# Mutations in a minibinder against a Listeria Y domain protein

The target was the two component regulator three Y domain-containing protein from Listeria.

Target sequence: MKKRTKKKVEKLTELIQSVEVSLKGDFLQTKCQLSIRESKSNYSFAYYVYKTGKTEAIAKSTYTDQDTHKVKLTEGGEYRVKVFVMQNDNQEVKTRTSLPIRKTQIVDI

Starting binder sequence: MSLEELERVFEELEEELEKAETREEWLAVKRKYEAIRKREMAEVEKYSPLLRFKRIDVLDAIELLVENFAPVVKKRERERAAQ

Folding the sequences together gives this model.
């Protein structure tokens, strides 16, 4: 009888080497770097964007094959991006959150 | 529920999603997840920040799991109808 005791969400954060964020204009850009040497085609990526002070993500993607993500920010504030990396073969998921990045608020005249 | 119980919910819903062959079956799992999320989020502020975010991470992973199966189940339903 097989045991089904694996924990898919809490597995090794070492797969995800970094989650780098930057701003280009109003767009928050994210790059997920994996530490593995095998093909990235074995993985899928999803991105949740959080604003400091809010419990729910302000932007959510589905899984795609893109190790990058871009979203337009409409408000000033501090943001972090949580990346979900799923192995396509077995649907094991690992997650890592970026360091914070701050968008300045543009005041209307 | 405990963090370990939430992680078991992920596994249980995954099993249900692997069996789902119609949109109605997928919606049943989605509604089950939504009820769990609503209940857990209503109590989430009672946890320390570290525990709060760990629990949200699991809930978010479950959400992505459910939504990832939407096109899969749609395809299953179409193929079943074509037989």
């Amino acid at each position: 009888m097989k045991k089904r005791t694996k924990k898919k969400v809490e597995k090794l954060t070492e797969l995800i080497q970094s989650v780098e964020v930057s701003l280009k204009g109003d767009f928050l850009q994210t790059k997920c770097q994996l530490s593995i040497r095998e093909s990235k085609s074995n993985y899928s990526f999803a991105y949740y964007v959080y604003k400091t002070g809010k419990t729910e993500a302000i932007a959510k993607s589905t899984y795609t094959d893109q190790d990058t993500h871009k979203v337009k920010l409409t408000e000033g504030g501090e943001y972090r991006v949580k990346v979900f990396v799923m192995q396509n073969d077995n649907q094991e998921v690992k997650t890592r959150t970026s360091l914070p990045i701050r968008k300045t608020q543009i005041v209307d005249i | 529920m405990s963090l370990e119980e939430l992680e078991r919910v992920f596994e249980e819903l995954e099993e249900e999603l692997e069996k789902a062959e119609t949109r109605e079956e997928w919606l049943a799992v989605k509604r089950k997840y939504e009820a769990i999320r609503k209940r857990e989020m209503a109590e989430v502020e009672k946890y320390s920040p570290l525990l709060r975010f760990k629990r949200i991470d699991v809930l978010d992973a479950i959400e992505l799991l459910v939504e990832n199966f939407a096109p899969v189940v749609k395809k299953r339903e179409r193929e079943r109808a074509a037989q």

All structures and binding outcomes described here were computational predictions, and none was measured.

## Step 1: Asp57→Gln

Asp57→Gln, in binder helix 3, was strongly disfavored by the calculation, and the starting design remained the running best. The aspartate had formed a salt bridge with target Lys82, which a neutral amide cannot do. The mutant complex could not be modelled reliably, so lost charge pairing was only a plausible cause.

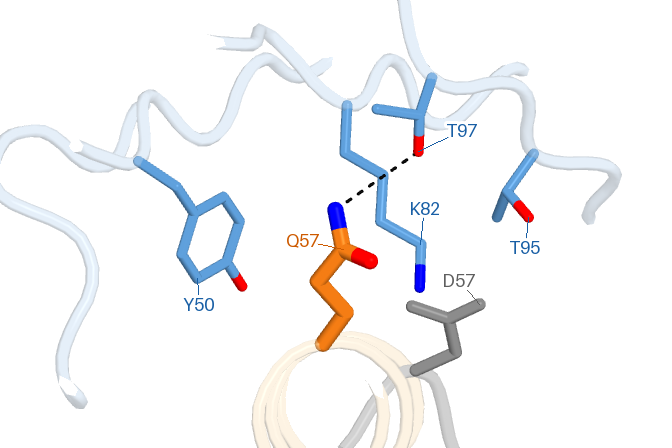
Asp57→Gln near target Tyr50, Lys82, Thr95 and Thr97, with the old side chain gray, the new one orange and target residues blue. Dashes in these pictures mark polar contacts in a single prediction; the description keeps to bonds found in a majority of the models.

## Step 2: Asn68→Tyr

Asn68→Tyr, in helix 3, was predicted to be advantageous and entered the running best. Asparagine had rested against target Tyr63, whereas tyrosine also reached target Met86. The larger ring probably covered this aromatic and nonpolar patch better than a small polar amide.

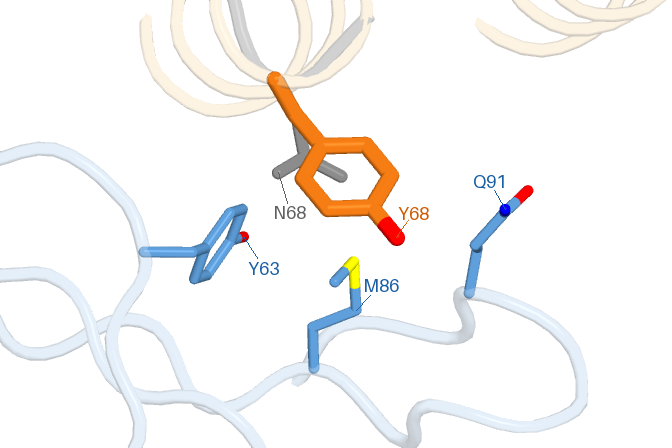
Asn68→Tyr with target Tyr63, Met86 and Gln91.

## Step 3: Glu18→Gln

Glu18→Gln, in helix 1, was predicted to be tolerated, with no clear change, and was not kept. A marginal contact with target Gln91 became a hydrogen bond. Binder Ala61 and Phe69 gained packing against target Phe84 and Gln91, respectively, while binder Glu63 lost its packing against target Lys60.

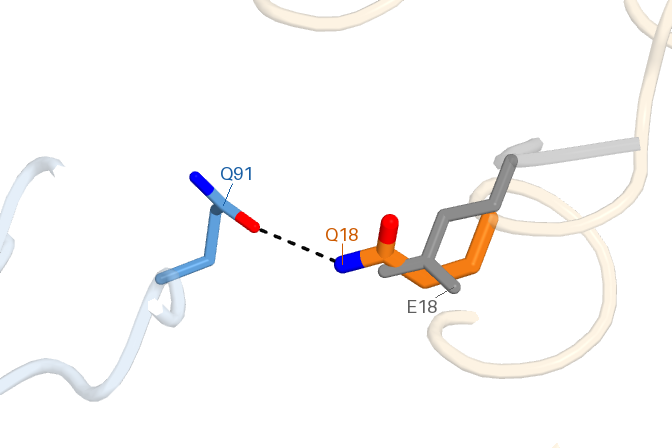
Glu18→Gln beside target Gln91.

## Step 4: Glu14→Leu

The calculation favored Glu14→Leu, in helix 1, and it was carried forward. Glutamate had only grazed target Asn90 and Gln91, but leucine settled against Gln91, and binder Phe10 gained contact with target Val93. Binder Ala61 and Glu63 changed contacts as in step 3, so closer nonpolar packing along helix 1 was the likelier source of the benefit.

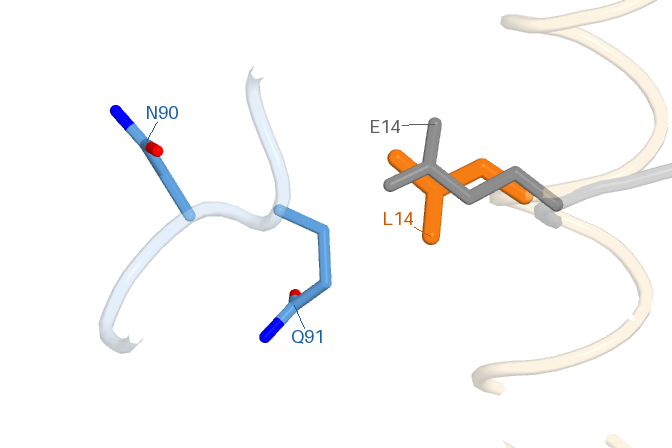
Glu14→Leu with target Asn90 and Gln91.

## Step 5: Asp57→Trp

Asp57→Trp was predicted to be severely damaging and was discarded. The indole kept contact with target Lys82 and Thr95 and added Phe84, but Lys82 lost its salt bridges to both binder Asp57 and Asp60. Binder Phe10 and Leu14 also lost their packing. New contacts from binder Ile56 and Leu64 evidently did not compensate.

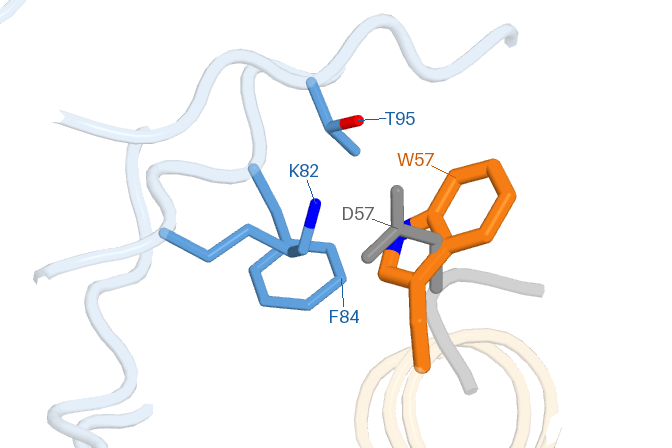
Asp57→Trp with target Lys82, Phe84 and Thr95.

## Step 6: Asp57→Met

Asp57→Met was heavily disfavored, leaving the running best unchanged. Methionine lay against target Lys82 without pairing with its charge, and the salt bridge from binder Asp60 again disappeared. That a flexible side chain also failed suggested a problem of charge more than bulk.

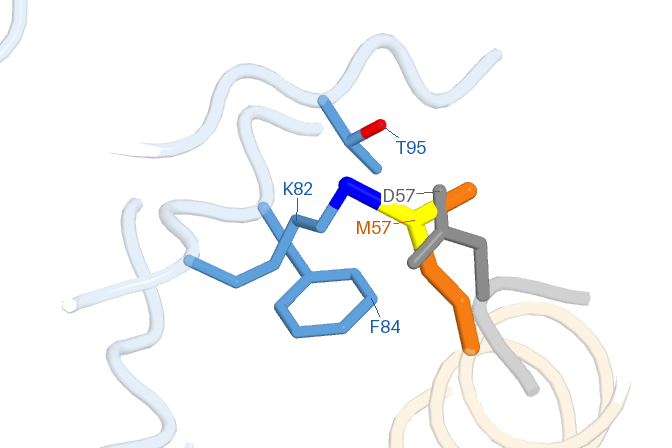
Asp57→Met near target Lys82, Phe84 and Thr95.

## Step 7: Glu63→Met

Glu63→Met, in helix 3, was predicted to be highly damaging and was dropped. Glutamate had hydrogen-bonded to target Tyr48 and formed a salt bridge with target Lys60. Methionine, although similar in length, only brushed Tyr48, which pointed to the carboxylate as the important feature.

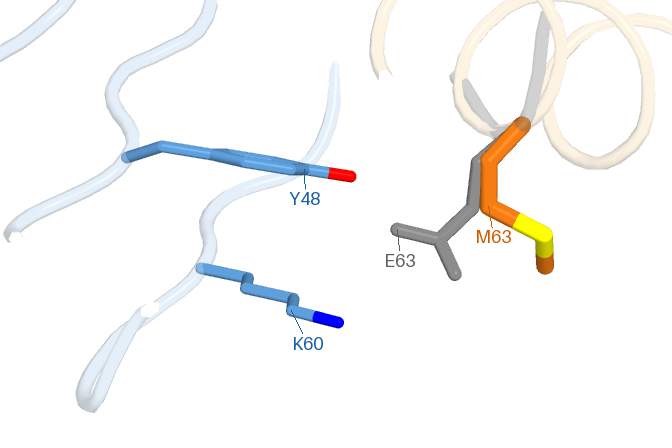
Glu63→Met with target Tyr48 and Lys60.

## Step 8: Leu65→His

The calculation strongly disfavored Leu65→His, in helix 3, so leucine stayed. Leucine had leaned on target Gln91, whereas histidine hydrogen-bonded to that residue's backbone and touched target Met86 and Val93. However, binder Phe10 and Leu14 lost their packing, and binder Asp57 lost contact with target Thr95. Accommodating the polar ring may have unsettled the surrounding interface.

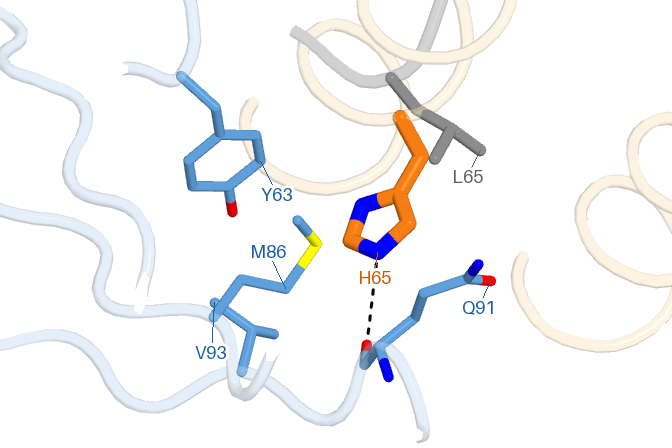
Leu65→His with target Tyr63, Met86, Gln91 and Val93.

## Step 9: Phe53→Glu

Phe53→Glu, in helix 3, was favored and joined the running best. Phenylalanine had made no consistent target contact, and glutamate only skimmed target Thr97, so the contacts did not explain the gain. An acid may simply have suited the surroundings of this lysine-rich target better.

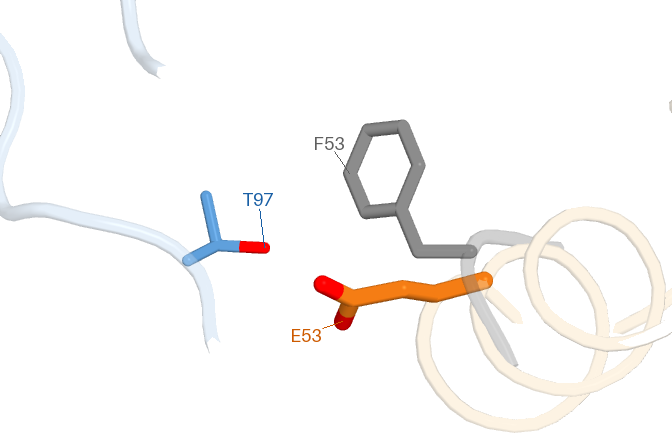
Phe53→Glu beside target Thr97.

## Step 10: Asp57→Phe

Asp57→Phe was predicted to be very damaging and was not adopted. The ring met target Phe84 and Thr95 but left target Lys82, which also lost its salt bridge to binder Asp60. Aromatic packing again appeared a poor substitute for charge pairing.

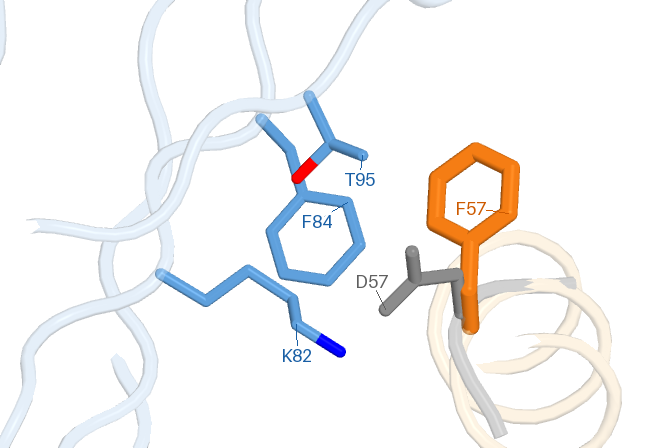
Asp57→Phe with target Lys82, Phe84 and Thr95.

## Step 11: Glu63→Ser

Glu63→Ser was strongly disfavored and was set aside. Serine made only glancing contact with target Tyr48 and none with target Lys60. Its hydroxyl can form hydrogen bonds, but the side chain was probably too short to do so here, and it carried no charge.

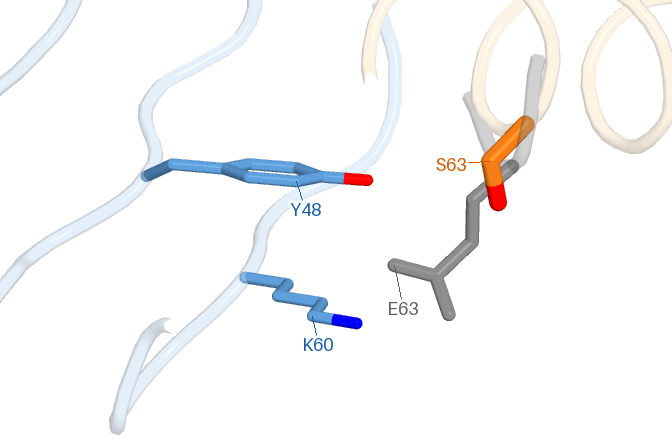
Glu63→Ser near target Tyr48 and Lys60.

## Step 12: Glu63→Ala

The mutation Glu63→Ala was predicted to be severely damaging, and glutamate was retained. Truncation to a methyl group removed the hydrogen bond to target Tyr48 and the salt bridge to target Lys60. Because the two were lost together, their separate contributions remained unresolved.

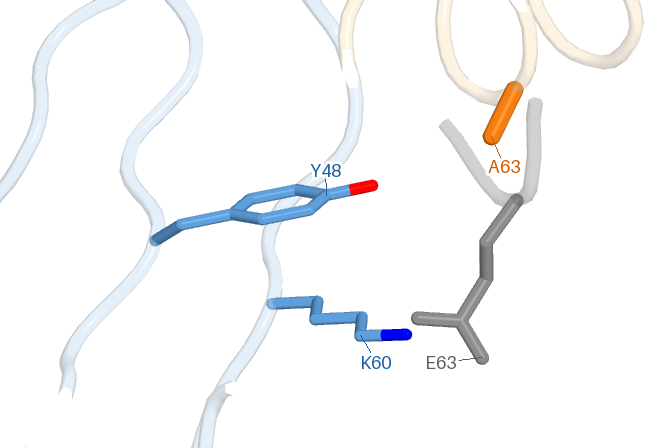
Glu63→Ala with target Tyr48 and Lys60.

## Step 13: Glu18→Arg

Glu18→Arg was predicted to be advantageous and became part of the running best. Where glutamate had scarcely reached target Gln91, arginine donated a hydrogen bond to the backbone of target Asn90. Glutamine's bond to Gln91 had brought no gain in an earlier background, so arginine's reach, charge or different partner probably mattered.

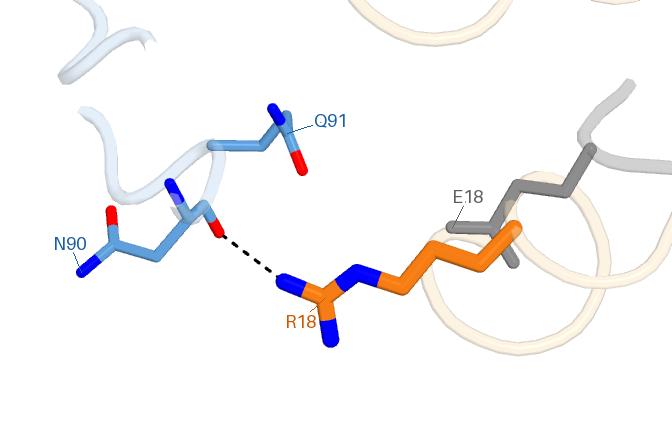
Glu18→Arg with target Asn90 and Gln91.

## Step 14: Ala61→Leu

Ala61→Leu, in helix 3, was disfavored and was not kept. Leucine preserved alanine's contact with target Phe84 and extended to target Val93, while binder Met41 and Tyr68 gained contacts. However, binder Phe10, Leu14 and Asp57 lost their packing against target Val93, Gln91 and Thr95, respectively. The added bulk may have displaced these neighbors.

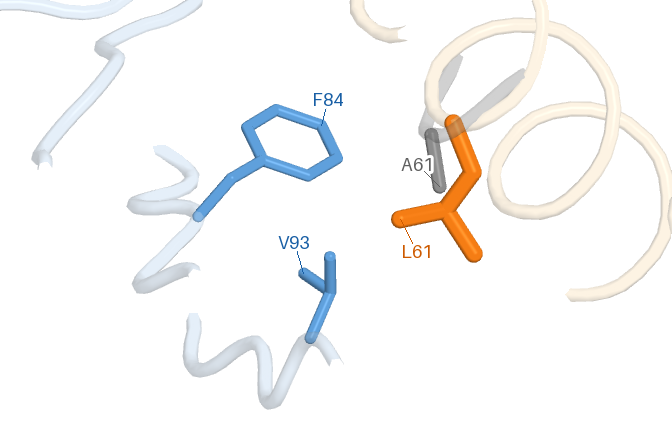
Ala61→Leu beside target Phe84 and Val93.

## Step 15: Tyr68→Ile

The calculation heavily disfavored Tyr68→Ile, and tyrosine stayed. Isoleucine touched the same target residues, Tyr63 and Met86, so the contact partners did not account for the loss. A short, branched side chain may have covered them less well than a flat ring.

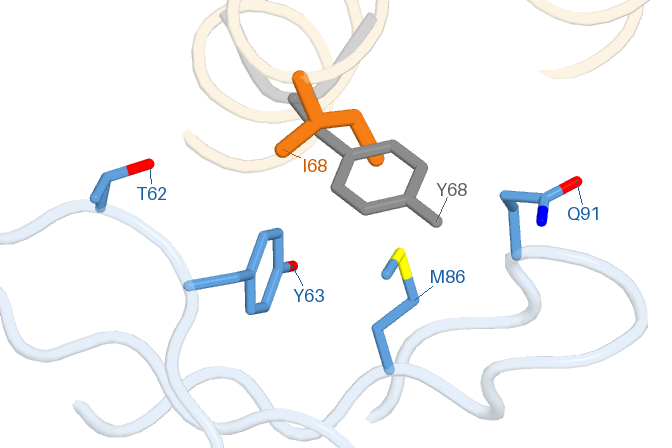
Tyr68→Ile with target Thr62, Tyr63, Met86 and Gln91.

## Step 16: Glu7→Lys

Glu7→Lys, in helix 1, was predicted to be essentially neutral and was not carried forward. Glutamate had made faint contact with target Met1 and Lys3, and lysine found no stable partner. Tolerance of a charge reversal was consistent with a peripheral position.

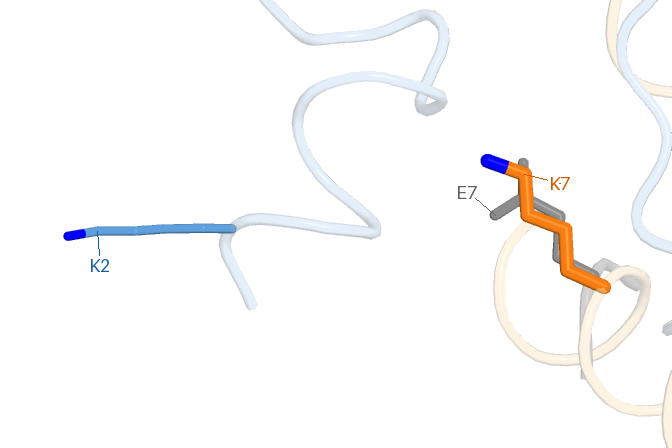
Glu7→Lys near target Lys2.

## Step 17: Arg37→Thr

Arg37→Thr, in helix 2, was predicted to be highly damaging and was rejected. Arginine had formed a salt bridge with target Glu56, whereas the short, neutral threonine made no lasting contact. Binder Phe10 also lost contact with target Val93, suggesting that the bridge helped to position the binder as a whole.

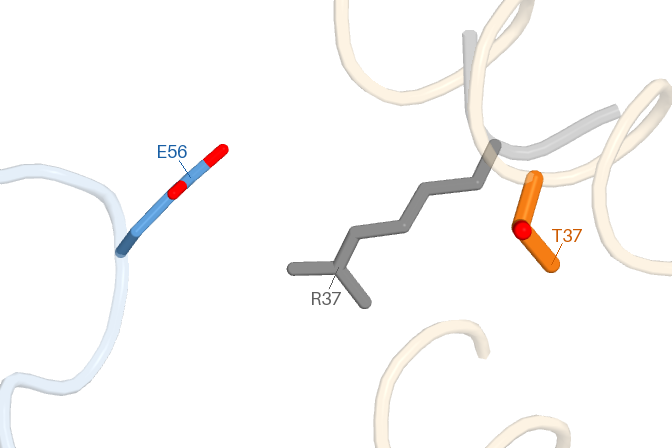
Arg37→Thr with target Glu56.

## Step 18: Tyr68→Phe

Tyr68→Phe was predicted to be tolerated without clear benefit, so the running best kept tyrosine. Phenylalanine maintained the packing against target Tyr63 and Met86. Together with the asparagine and isoleucine results, this implied that the aromatic ring mattered and the hydroxyl was dispensable.

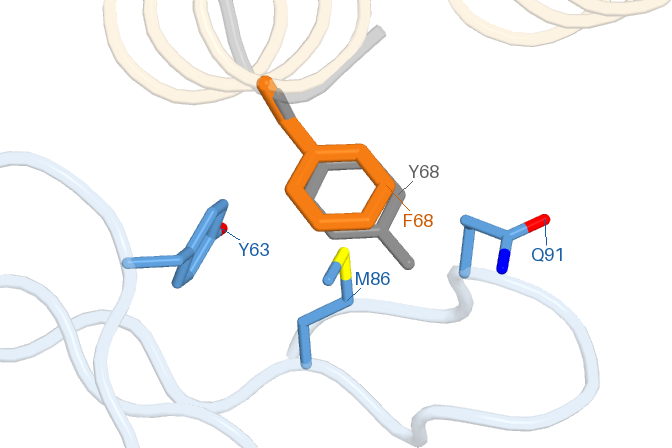
Tyr68→Phe near target Tyr63, Met86 and Gln91.

## Step 19: Asp57→Tyr

Asp57→Tyr was strongly disfavored and was discarded. Tyrosine stayed against target Lys82 but lost target Thr95, and binder Phe10 parted from target Val93. As with tryptophan, methionine and phenylalanine, both salt bridges to Lys82 vanished, the most likely common cause.

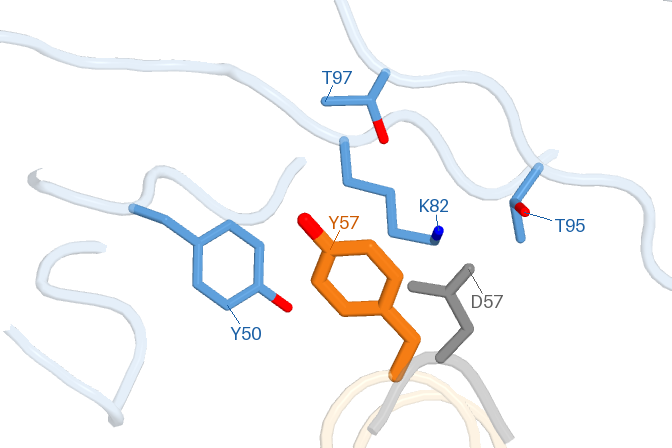
Asp57→Tyr with target Tyr50, Lys82, Thr95 and Thr97.

## Asn68→Tyr + Glu14→Leu + Phe53→Glu + Glu18→Arg

The best design overall combined these four mutations. The calculation strongly favored it over the starting design, and its interface was predicted with confidence.

Final binder sequence: MSLEELERVFEELLEELRKAETREEWLAVKRKYEAIRKREMAEVEKYSPLLREKRIDVLDAIELLVEYFAPVVKKRERERAAQ

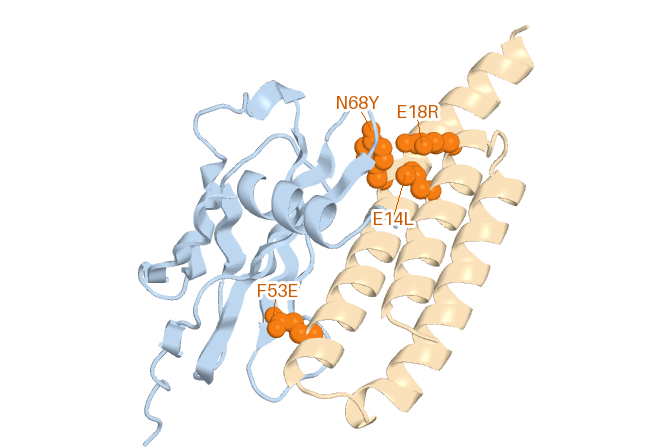
The final complex, with the target pale blue, the binder pale orange and side chains that differ from the start as orange spheres.

## What the predictions favored

The predictions favored a binder that paired the target's charges: Asp57, alongside Asp60, against target Lys82; Glu63 against target Lys60 and Tyr48; and Arg37 against target Glu56. Every uncharged replacement tried at binder position 37, 57 or 63 was predicted to be severely damaging.

Helix 3 also carried most of the packing. An aromatic ring was preferred at binder position 68, over target Tyr63 and Met86, as were a small alanine at 61 and leucine at 65. Binder Leu64 lay against target Ala46, Tyr48, Tyr63 and Phe84 but, like Asp60, was never varied. On helix 1, Leu14 and Arg18 were favored opposite the target's Asn90–Gln91 loop. Binder Glu53 helped for reasons that remained unclear.

The calculations argued against trading salt bridges for nonpolar contact, replacing the ring at 68 with a branched side chain, and introducing leucine at 61 or histidine at 65, where new contacts came at the expense of existing packing.